How does a protein grip a surface that is largely greasy but edged with charge? The site here, on a PqqD family protein from Janibacter, sets nonpolar helix residues beside acidic ones, next to a strand with exposed backbone. A binder has to cover the hydrocarbon without stranding polar groups away from water.

Target sequence: MTRATPPYAVPPGVGWTYGEADDGADLVYVAHLPNGPISVLPGIAALIWRAAVEGSMPVVDTVSATTGHPATTVREDVESFVADLIRQRLIEPT

The binder is a nanobody, with residues numbered sequentially along the chain rather than by an antibody scheme.

Starting binder: QVQLQESGGGLVQAGGSLRLSCAASGNTLFVNAMGWYRQAPGKERELVASINSIGRTKYADSVKGRFTISRDNAKNTVYLQMNSLKPEDTAVYYCAADTNPIIPLDGELPDDYDYWGQGTQVTVSS

All structures and binding outcomes here are computed, and none is measured. Each mutant is built from and compared with the reference, the best design so far, which at first is the starting binder.

What is the expected affinity change for the mutant carrying N27L and F30Y in CDR1?

Result: A decrease is predicted, so the reference stays. In the reference, binder Asn27 hydrogen-bonds to target Asp77, and binder Phe30 lies against target Ile44, Ile48, Asp77 and Phe81. The mutant cannot be placed reliably on the target. Leucine cannot make that hydrogen bond, and tyrosine brings a hydroxyl to a mostly oily patch; either could be responsible.

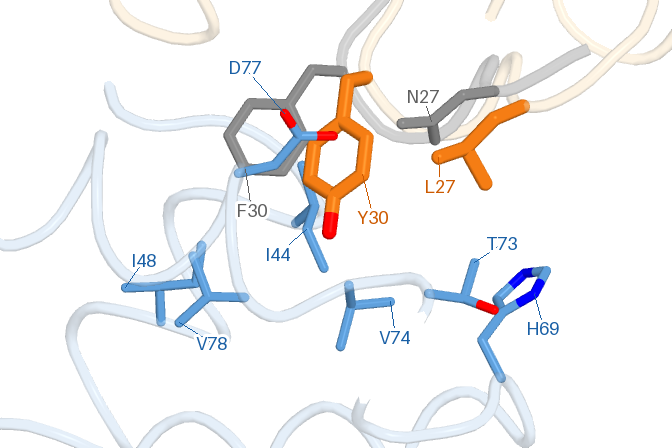
N27L and F30Y near target Ile44, Ile48 and Asp77, with old side chains gray, new ones orange and target residues blue. Throughout, dashed lines are the polar contacts of just the one model drawn; a bond that most other predictions lack is treated as absent in the text.

What consequence do N27K in CDR1 and I102V in CDR3 have for binding?

Result: Essentially none is predicted, and neither is kept. Binder Lys27 trades the hydrogen bond to target Asp77 for a salt bridge with Glu76. The smaller binder Val102 still meets target Leu41 and Phe81, and adds Ser39. Each position appears to keep a partner that suits its chemistry.

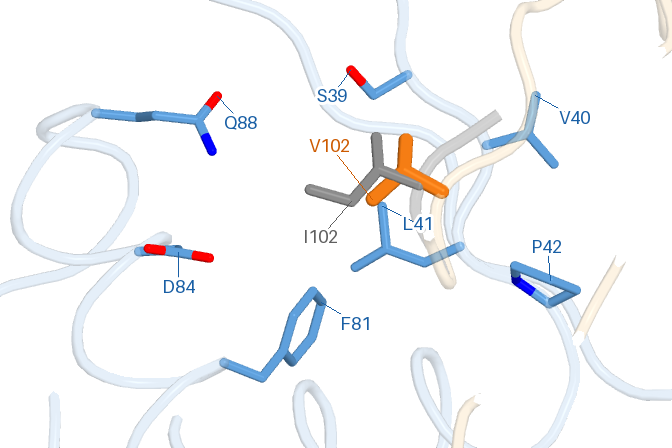
I102V beside target Ser39, Leu41 and Phe81.

Would F30G in CDR1 with L105F in CDR3 hurt how this binder sticks to the target?

Result: Yes, it is predicted to hurt badly, and no dependable bound structure emerges. Glycine removes the ring that binder Phe30 lays on the target's helices. Phenylalanine enlarges binder Leu105, which covers target Tyr29, Ile38 and Val40. The missing ring is a plausible cause, though this pair cannot establish it.

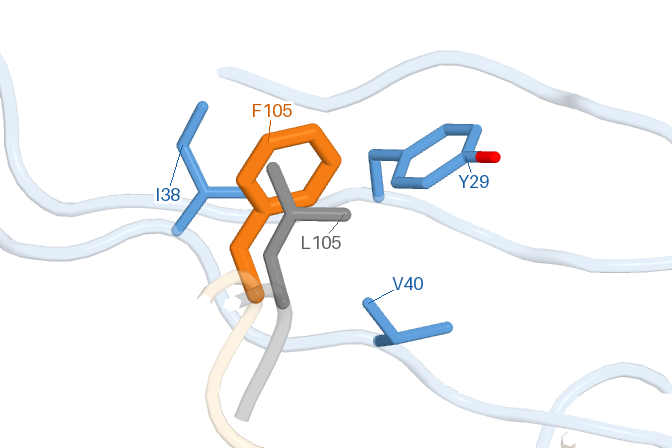
L105F beside target Tyr29, Ile38 and Val40.

Does combining D98N and P101L, both in CDR3, help or hurt?

Result: It helps greatly in the prediction, and this mutant becomes the reference. Binder Pro101 touches only target Phe81, whereas Leu101 also reaches Pro42 and Ala45. Its neighbor Ile102 gains target Asp84, Leu85 and Gln88. Binder residue 98 has no lasting contact as either aspartate or asparagine. Fuller nonpolar packing is an appealing explanation, but removing a negative charge could matter too, and the mutations are not tested apart.

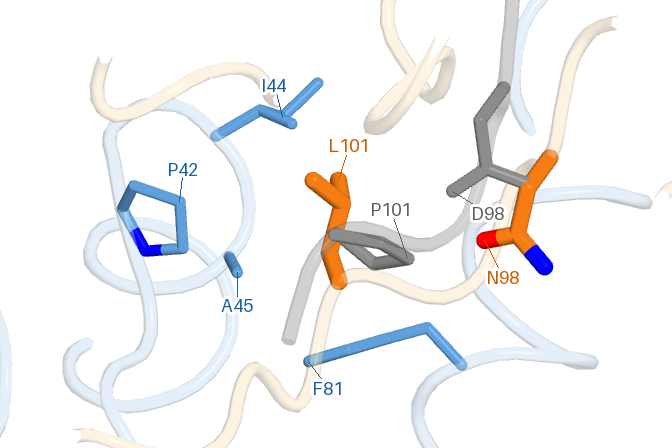
P101L and D98N, with target Pro42, Ile44, Ala45 and Phe81.

What happens to affinity when F30N is introduced into CDR1?

Result: Predicted affinity falls steeply. In the new reference, binder Phe30 rests on target Ile44, Ile48, Asp77 and Val78. Asparagine hydrogen-bonds to the backbone of Asp77 but abandons the nonpolar residues, and binder Leu101 slips off target Pro42. This single mutation suggests that a hydrogen bond is poor payment for a large hydrophobic ring here.

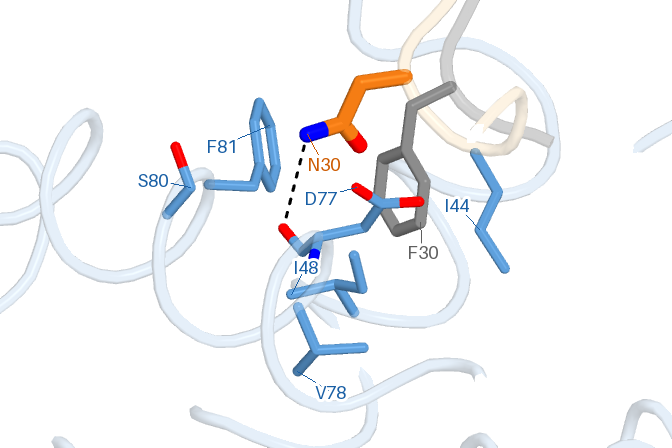
F30N among target Ile44, Ile48, Asp77 and Val78.

Consider F30H in CDR1 with I103L in CDR3. Does the pair raise, lower or preserve binding?

Result: It lowers predicted binding sharply, leaving the binder's placement uncertain. Histidine keeps a ring at binder position 30, but a smaller, more polar one. Leucine shifts the branching of binder Ile103, which rests on target Val40 and Pro42 and shares a backbone hydrogen bond with Val40. The loss fits the other replacements of Phe30, although I103L may contribute.

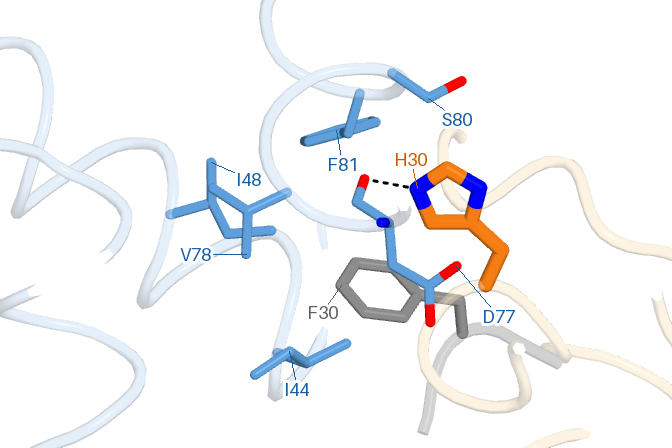
F30H among target Ile44, Ile48, Asp77 and Val78.

What affinity change is expected from L29I in CDR1?

Result: None to speak of is predicted, and the reference stands. Binder Leu29 touches target Ile44 and His69; isoleucine keeps only Ile44, and binder Phe30 loses target Ile48. Those particular contacts seem dispensable while both side chains remain nonpolar and in place.

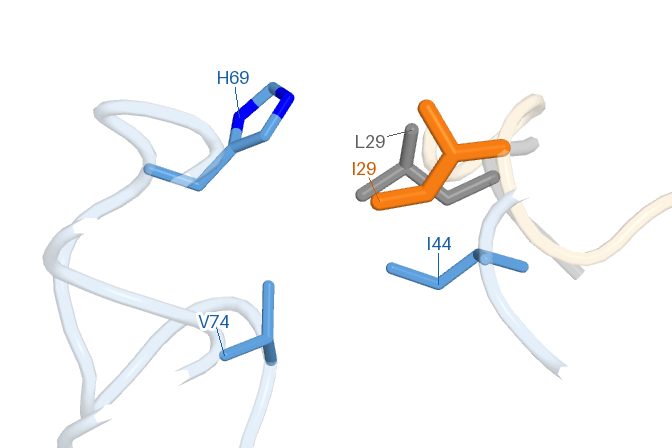
L29I near target Ile44, His69 and Val74.

What does L105W in CDR3 do to binding?

Result: Predicted binding is about unchanged. Like leucine, binder Trp105 covers target Tyr29, Ile38 and Val40 and keeps the backbone hydrogen bond to Ile38. There is evidently room for a large ring, which makes F30G the likelier culprit in the earlier pairing with L105F.

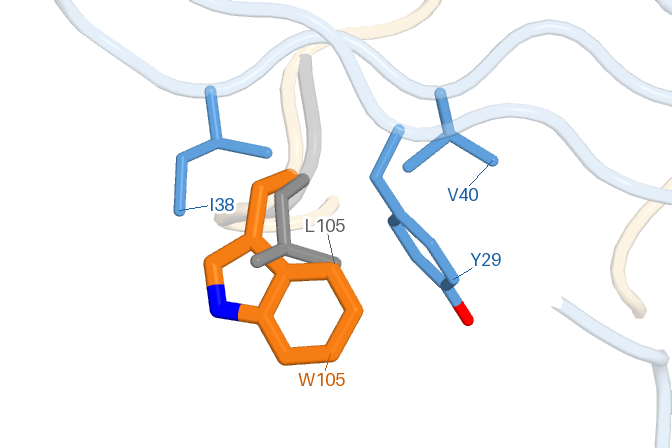
L105W against target Tyr29, Ile38 and Val40.

Would L105V and L109V, both in CDR3, weaken the binder's hold?

Result: No, the prediction shows no real effect. Binder Val105 retains the same target partners as leucine, along with the backbone bond to Ile38. Binder residue 109 makes no consistent contact before or after. Side-chain size seems to matter little at position 105.

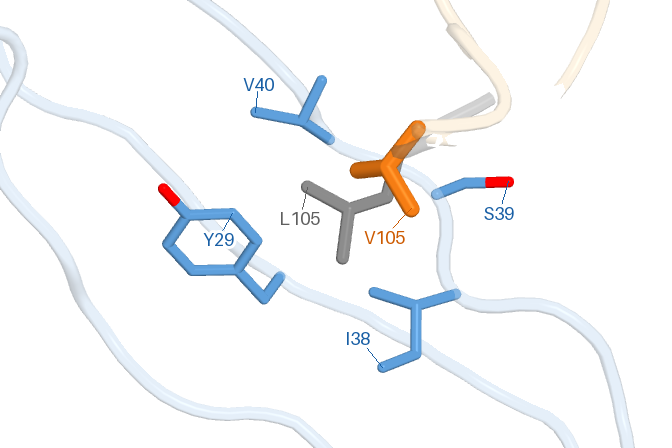
L105V against target Tyr29, Ile38 and Val40.

Does I103G in CDR3 help or hurt?

Result: It is predicted to hurt severely. Binder Gly103 keeps the backbone hydrogen bond to target Val40 but has no side chain to lay over Val40 and Pro42. Nearby, binder Leu101 loses target Pro42, and binder Ile102 loses target Asp84 and Gln88. Isoleucine probably both buries surface and steadies the loop, where glycine lets it flex.

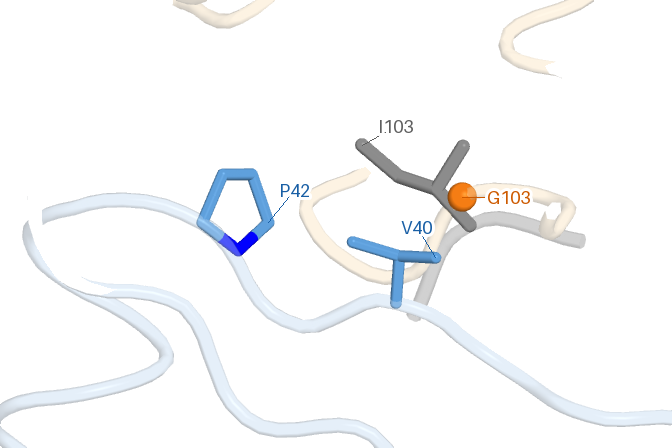
I103G beside target Val40 and Pro42.

How does affinity respond to L29F in CDR1 with P104F in CDR3?

Result: Predicted affinity drops a long way. Binder Phe29 meets target Ile44 and His69, as leucine does. Binder Pro104 only grazes target Ile38 and Ser39, while Phe104 lies on Pro37 instead. Meanwhile binder Leu101 loses target Pro42, and binder Ile102 loses target Asp84 and Leu85. This hints at a displaced CDR3, but neither mutation can be blamed alone.

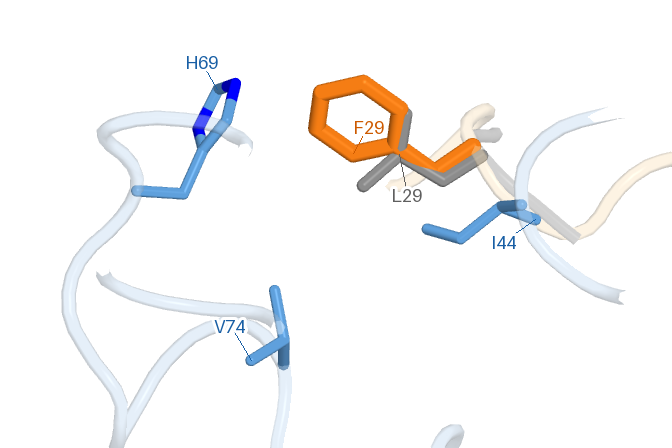
L29F near target Ile44, His69 and Val74.

Consider I54M in CDR2. Does it raise, lower or preserve binding?

Result: It preserves predicted binding and is not adopted. Binder Ile54 touches target Pro42, whereas the longer methionine lies on target Leu27 and Val40. One nonpolar contact area apparently substitutes for another.

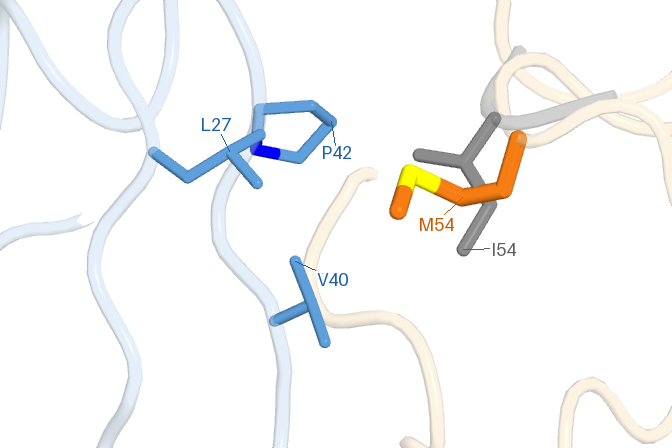
I54M near target Leu27, Val40 and Pro42.

What is the expected affinity change for the CDR3 mutant L105Y?

Result: Little or none is predicted. Binder Tyr105 lies over target Tyr29, Ile38 and Val40 with the backbone bond to Ile38 intact. The spot is probably open enough for the hydroxyl to stay in water.

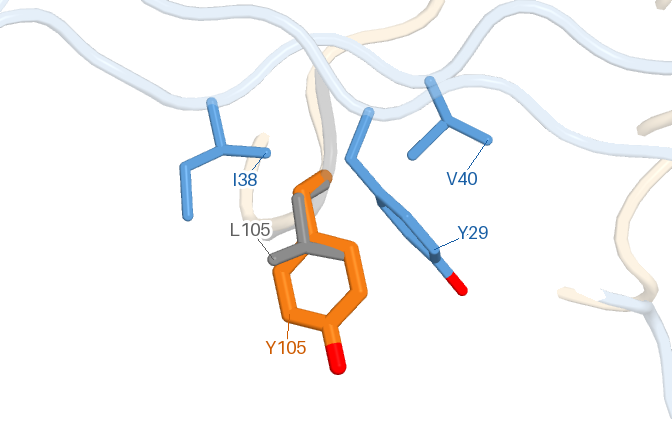
L105Y against target Tyr29, Ile38 and Val40.

What consequence do I102W and L105I in CDR3 have for binding?

Result: Predicted binding becomes weaker. Binder Trp102 keeps isoleucine's target partners, Leu41, Phe81, Asp84, Leu85 and Gln88, and adds Ser39 and Leu90. Binder Ile105 loses target Val40, and binder Leu101 shifts from target Pro42 to Ile44. Given the tolerance at position 105, crowding by tryptophan is the likelier cause, though unproven. Touching more residues need not mean fitting better.

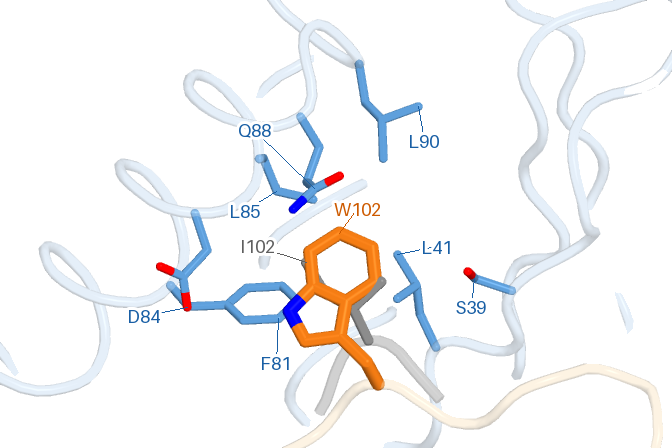
I102W among target Leu41, Phe81, Leu85, Gln88 and Leu90.

Would L101M with I103K, both in CDR3, hurt how the binder sticks?

Result: Yes, heavily, according to the prediction, which finds no trustworthy docked arrangement. Methionine is still nonpolar but less compact than binder Leu101, which fits against target Pro42, Ala45 and Phe81. Lysine puts a charge where binder Ile103 covers target Val40 and Pro42. That charge is the natural suspect, but the two effects cannot be separated.

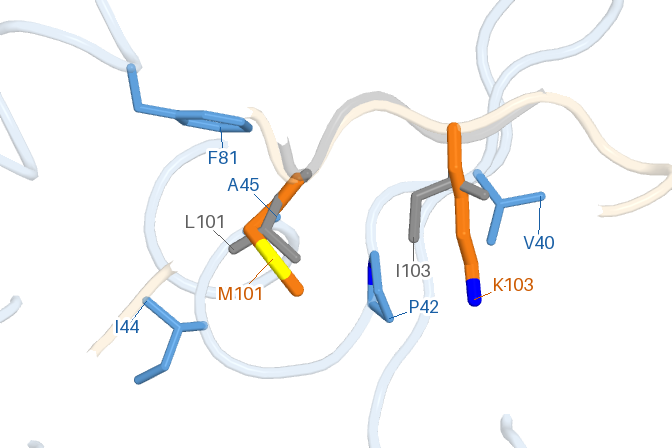
L101M and I103K near target Val40, Pro42, Ala45 and Phe81.

Do I102M and P104Q in CDR3 help or hurt?

Result: Neither, by prediction. Binder Met102 holds target Leu41, Phe81 and Gln88, exchanging Asp84 and Leu85 for Ser39 and Leu90. Binder Gln104 forms a hydrogen bond with target Ser39. Binder Phe30 shifts from target Ile48 to Val74, and binder Leu101 from target Pro42 to Ile44. A flexible nonpolar chain seems acceptable at 102, and proline is not essential at 104.

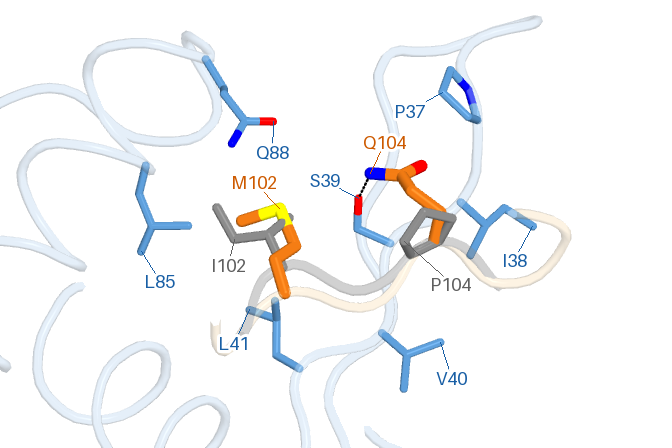
I102M and P104Q near target Ser39, Leu41 and Gln88.

What happens to affinity when N52S in CDR2 and T99N in CDR3 are introduced?

Result: Predicted affinity holds steady. Binder residue 52 has no persistent contact in either form, and binder Asn99 merely brushes target Asp77, where threonine has no regular partner. Binder Phe30 gains target Val74, Leu101 moves from target Pro42 to Ile44, and Ile102 loses target Gln88. These polar swaps at the margin seem to leave the main packing intact.

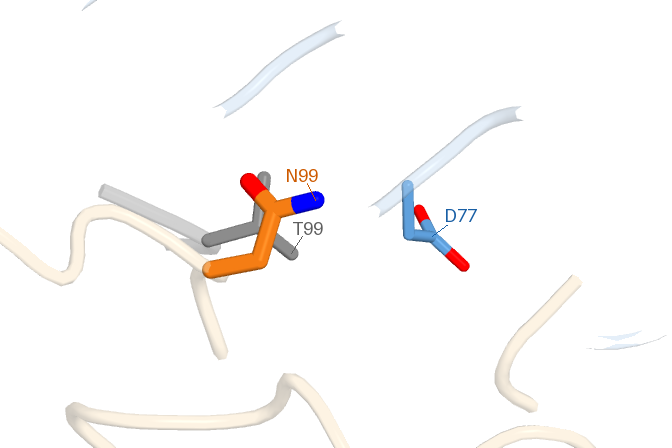
T99N near target Asp77.

Consider I102K in CDR3. Does it raise, lower or preserve binding?

Result: It lowers predicted binding greatly. Binder Lys102 still touches target Leu41, Phe81 and Gln88, but loses Leu85 and Asp84, forming no salt bridge with that acid. Binder Leu105 loses target Val40, and binder Leu101 moves from target Pro42 to Ile44. Since the similarly long methionine is tolerated, the likely cost is an unpaired charge among nonpolar residues.

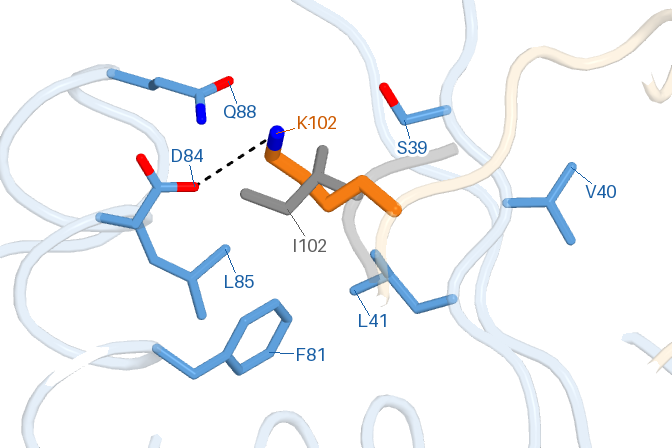
I102K among target Leu41, Phe81, Asp84, Leu85 and Gln88.

What is the expected affinity change for N100R in CDR3?

Result: An increase is predicted, and this mutant becomes the reference. Neither asparagine nor arginine at binder position 100 makes a stable contact with the target, so contacts do not explain the gain. Longer-range attraction to the acidic target or an effect on loop shape is possible.

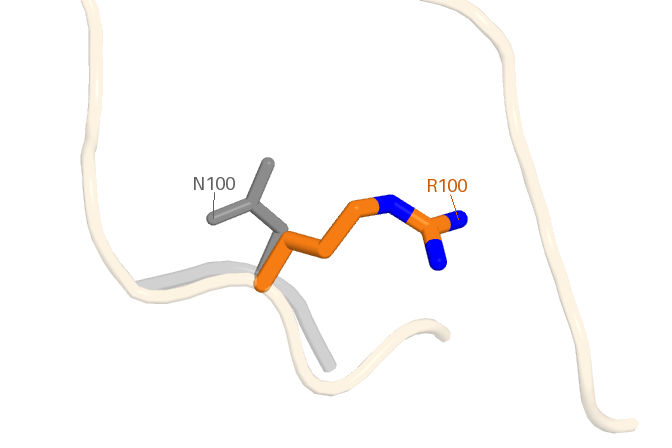
N100R, with no target residue close enough to be drawn.

That mutant is the best design overall. It carries D98N, N100R and P101L, has a confidently modelled interface, and is predicted to bind far better than the starting binder.

Final binder: QVQLQESGGGLVQAGGSLRLSCAASGNTLFVNAMGWYRQAPGKERELVASINSIGRTKYADSVKGRFTISRDNAKNTVYLQMNSLKPEDTAVYYCAANTRLIIPLDGELPDDYDYWGQGTQVTVSS

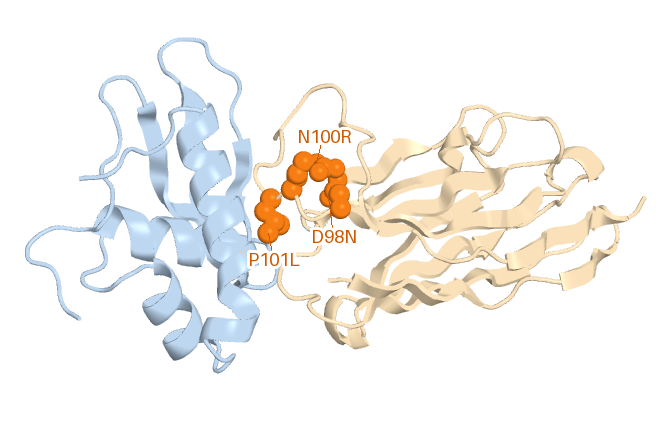
The whole final complex, with the target pale blue, the binder pale orange and the side chains that differ from the start as orange spheres.

What, then, does this target want from a binder? The predictions favor nonpolar side chains on its helices, next to a loop paired with its backbone. Binder Phe30 covers target Ile44, Ile48 and Val78, and every mutant that replaces it fares worse. In CDR3, the favored set is Leu101 on target Pro42, Ala45 and Phe81; a medium-sized nonpolar residue at 102 against target Leu41 and Phe81; and Ile103 over target Pro42. Backbone hydrogen bonds join binder residues 103 and 105 to target Val40 and Ile38.

The edges allow more freedom. Binder position 105 accepts valine, leucine, tyrosine or tryptophan, 54 accepts methionine, and 29 accepts isoleucine. At 27, asparagine or lysine finds an acidic partner on the target. The best design also has Asn98 and Arg100, which make CDR3 more positive without steady contact.

The predictions argue against small or polar replacements at binder position 30, glycine at 103 and lysine at 102. Tryptophan at 102, lysine at 103 and phenylalanine at 29 or 104 are also suspect, though each is seen only alongside another mutation.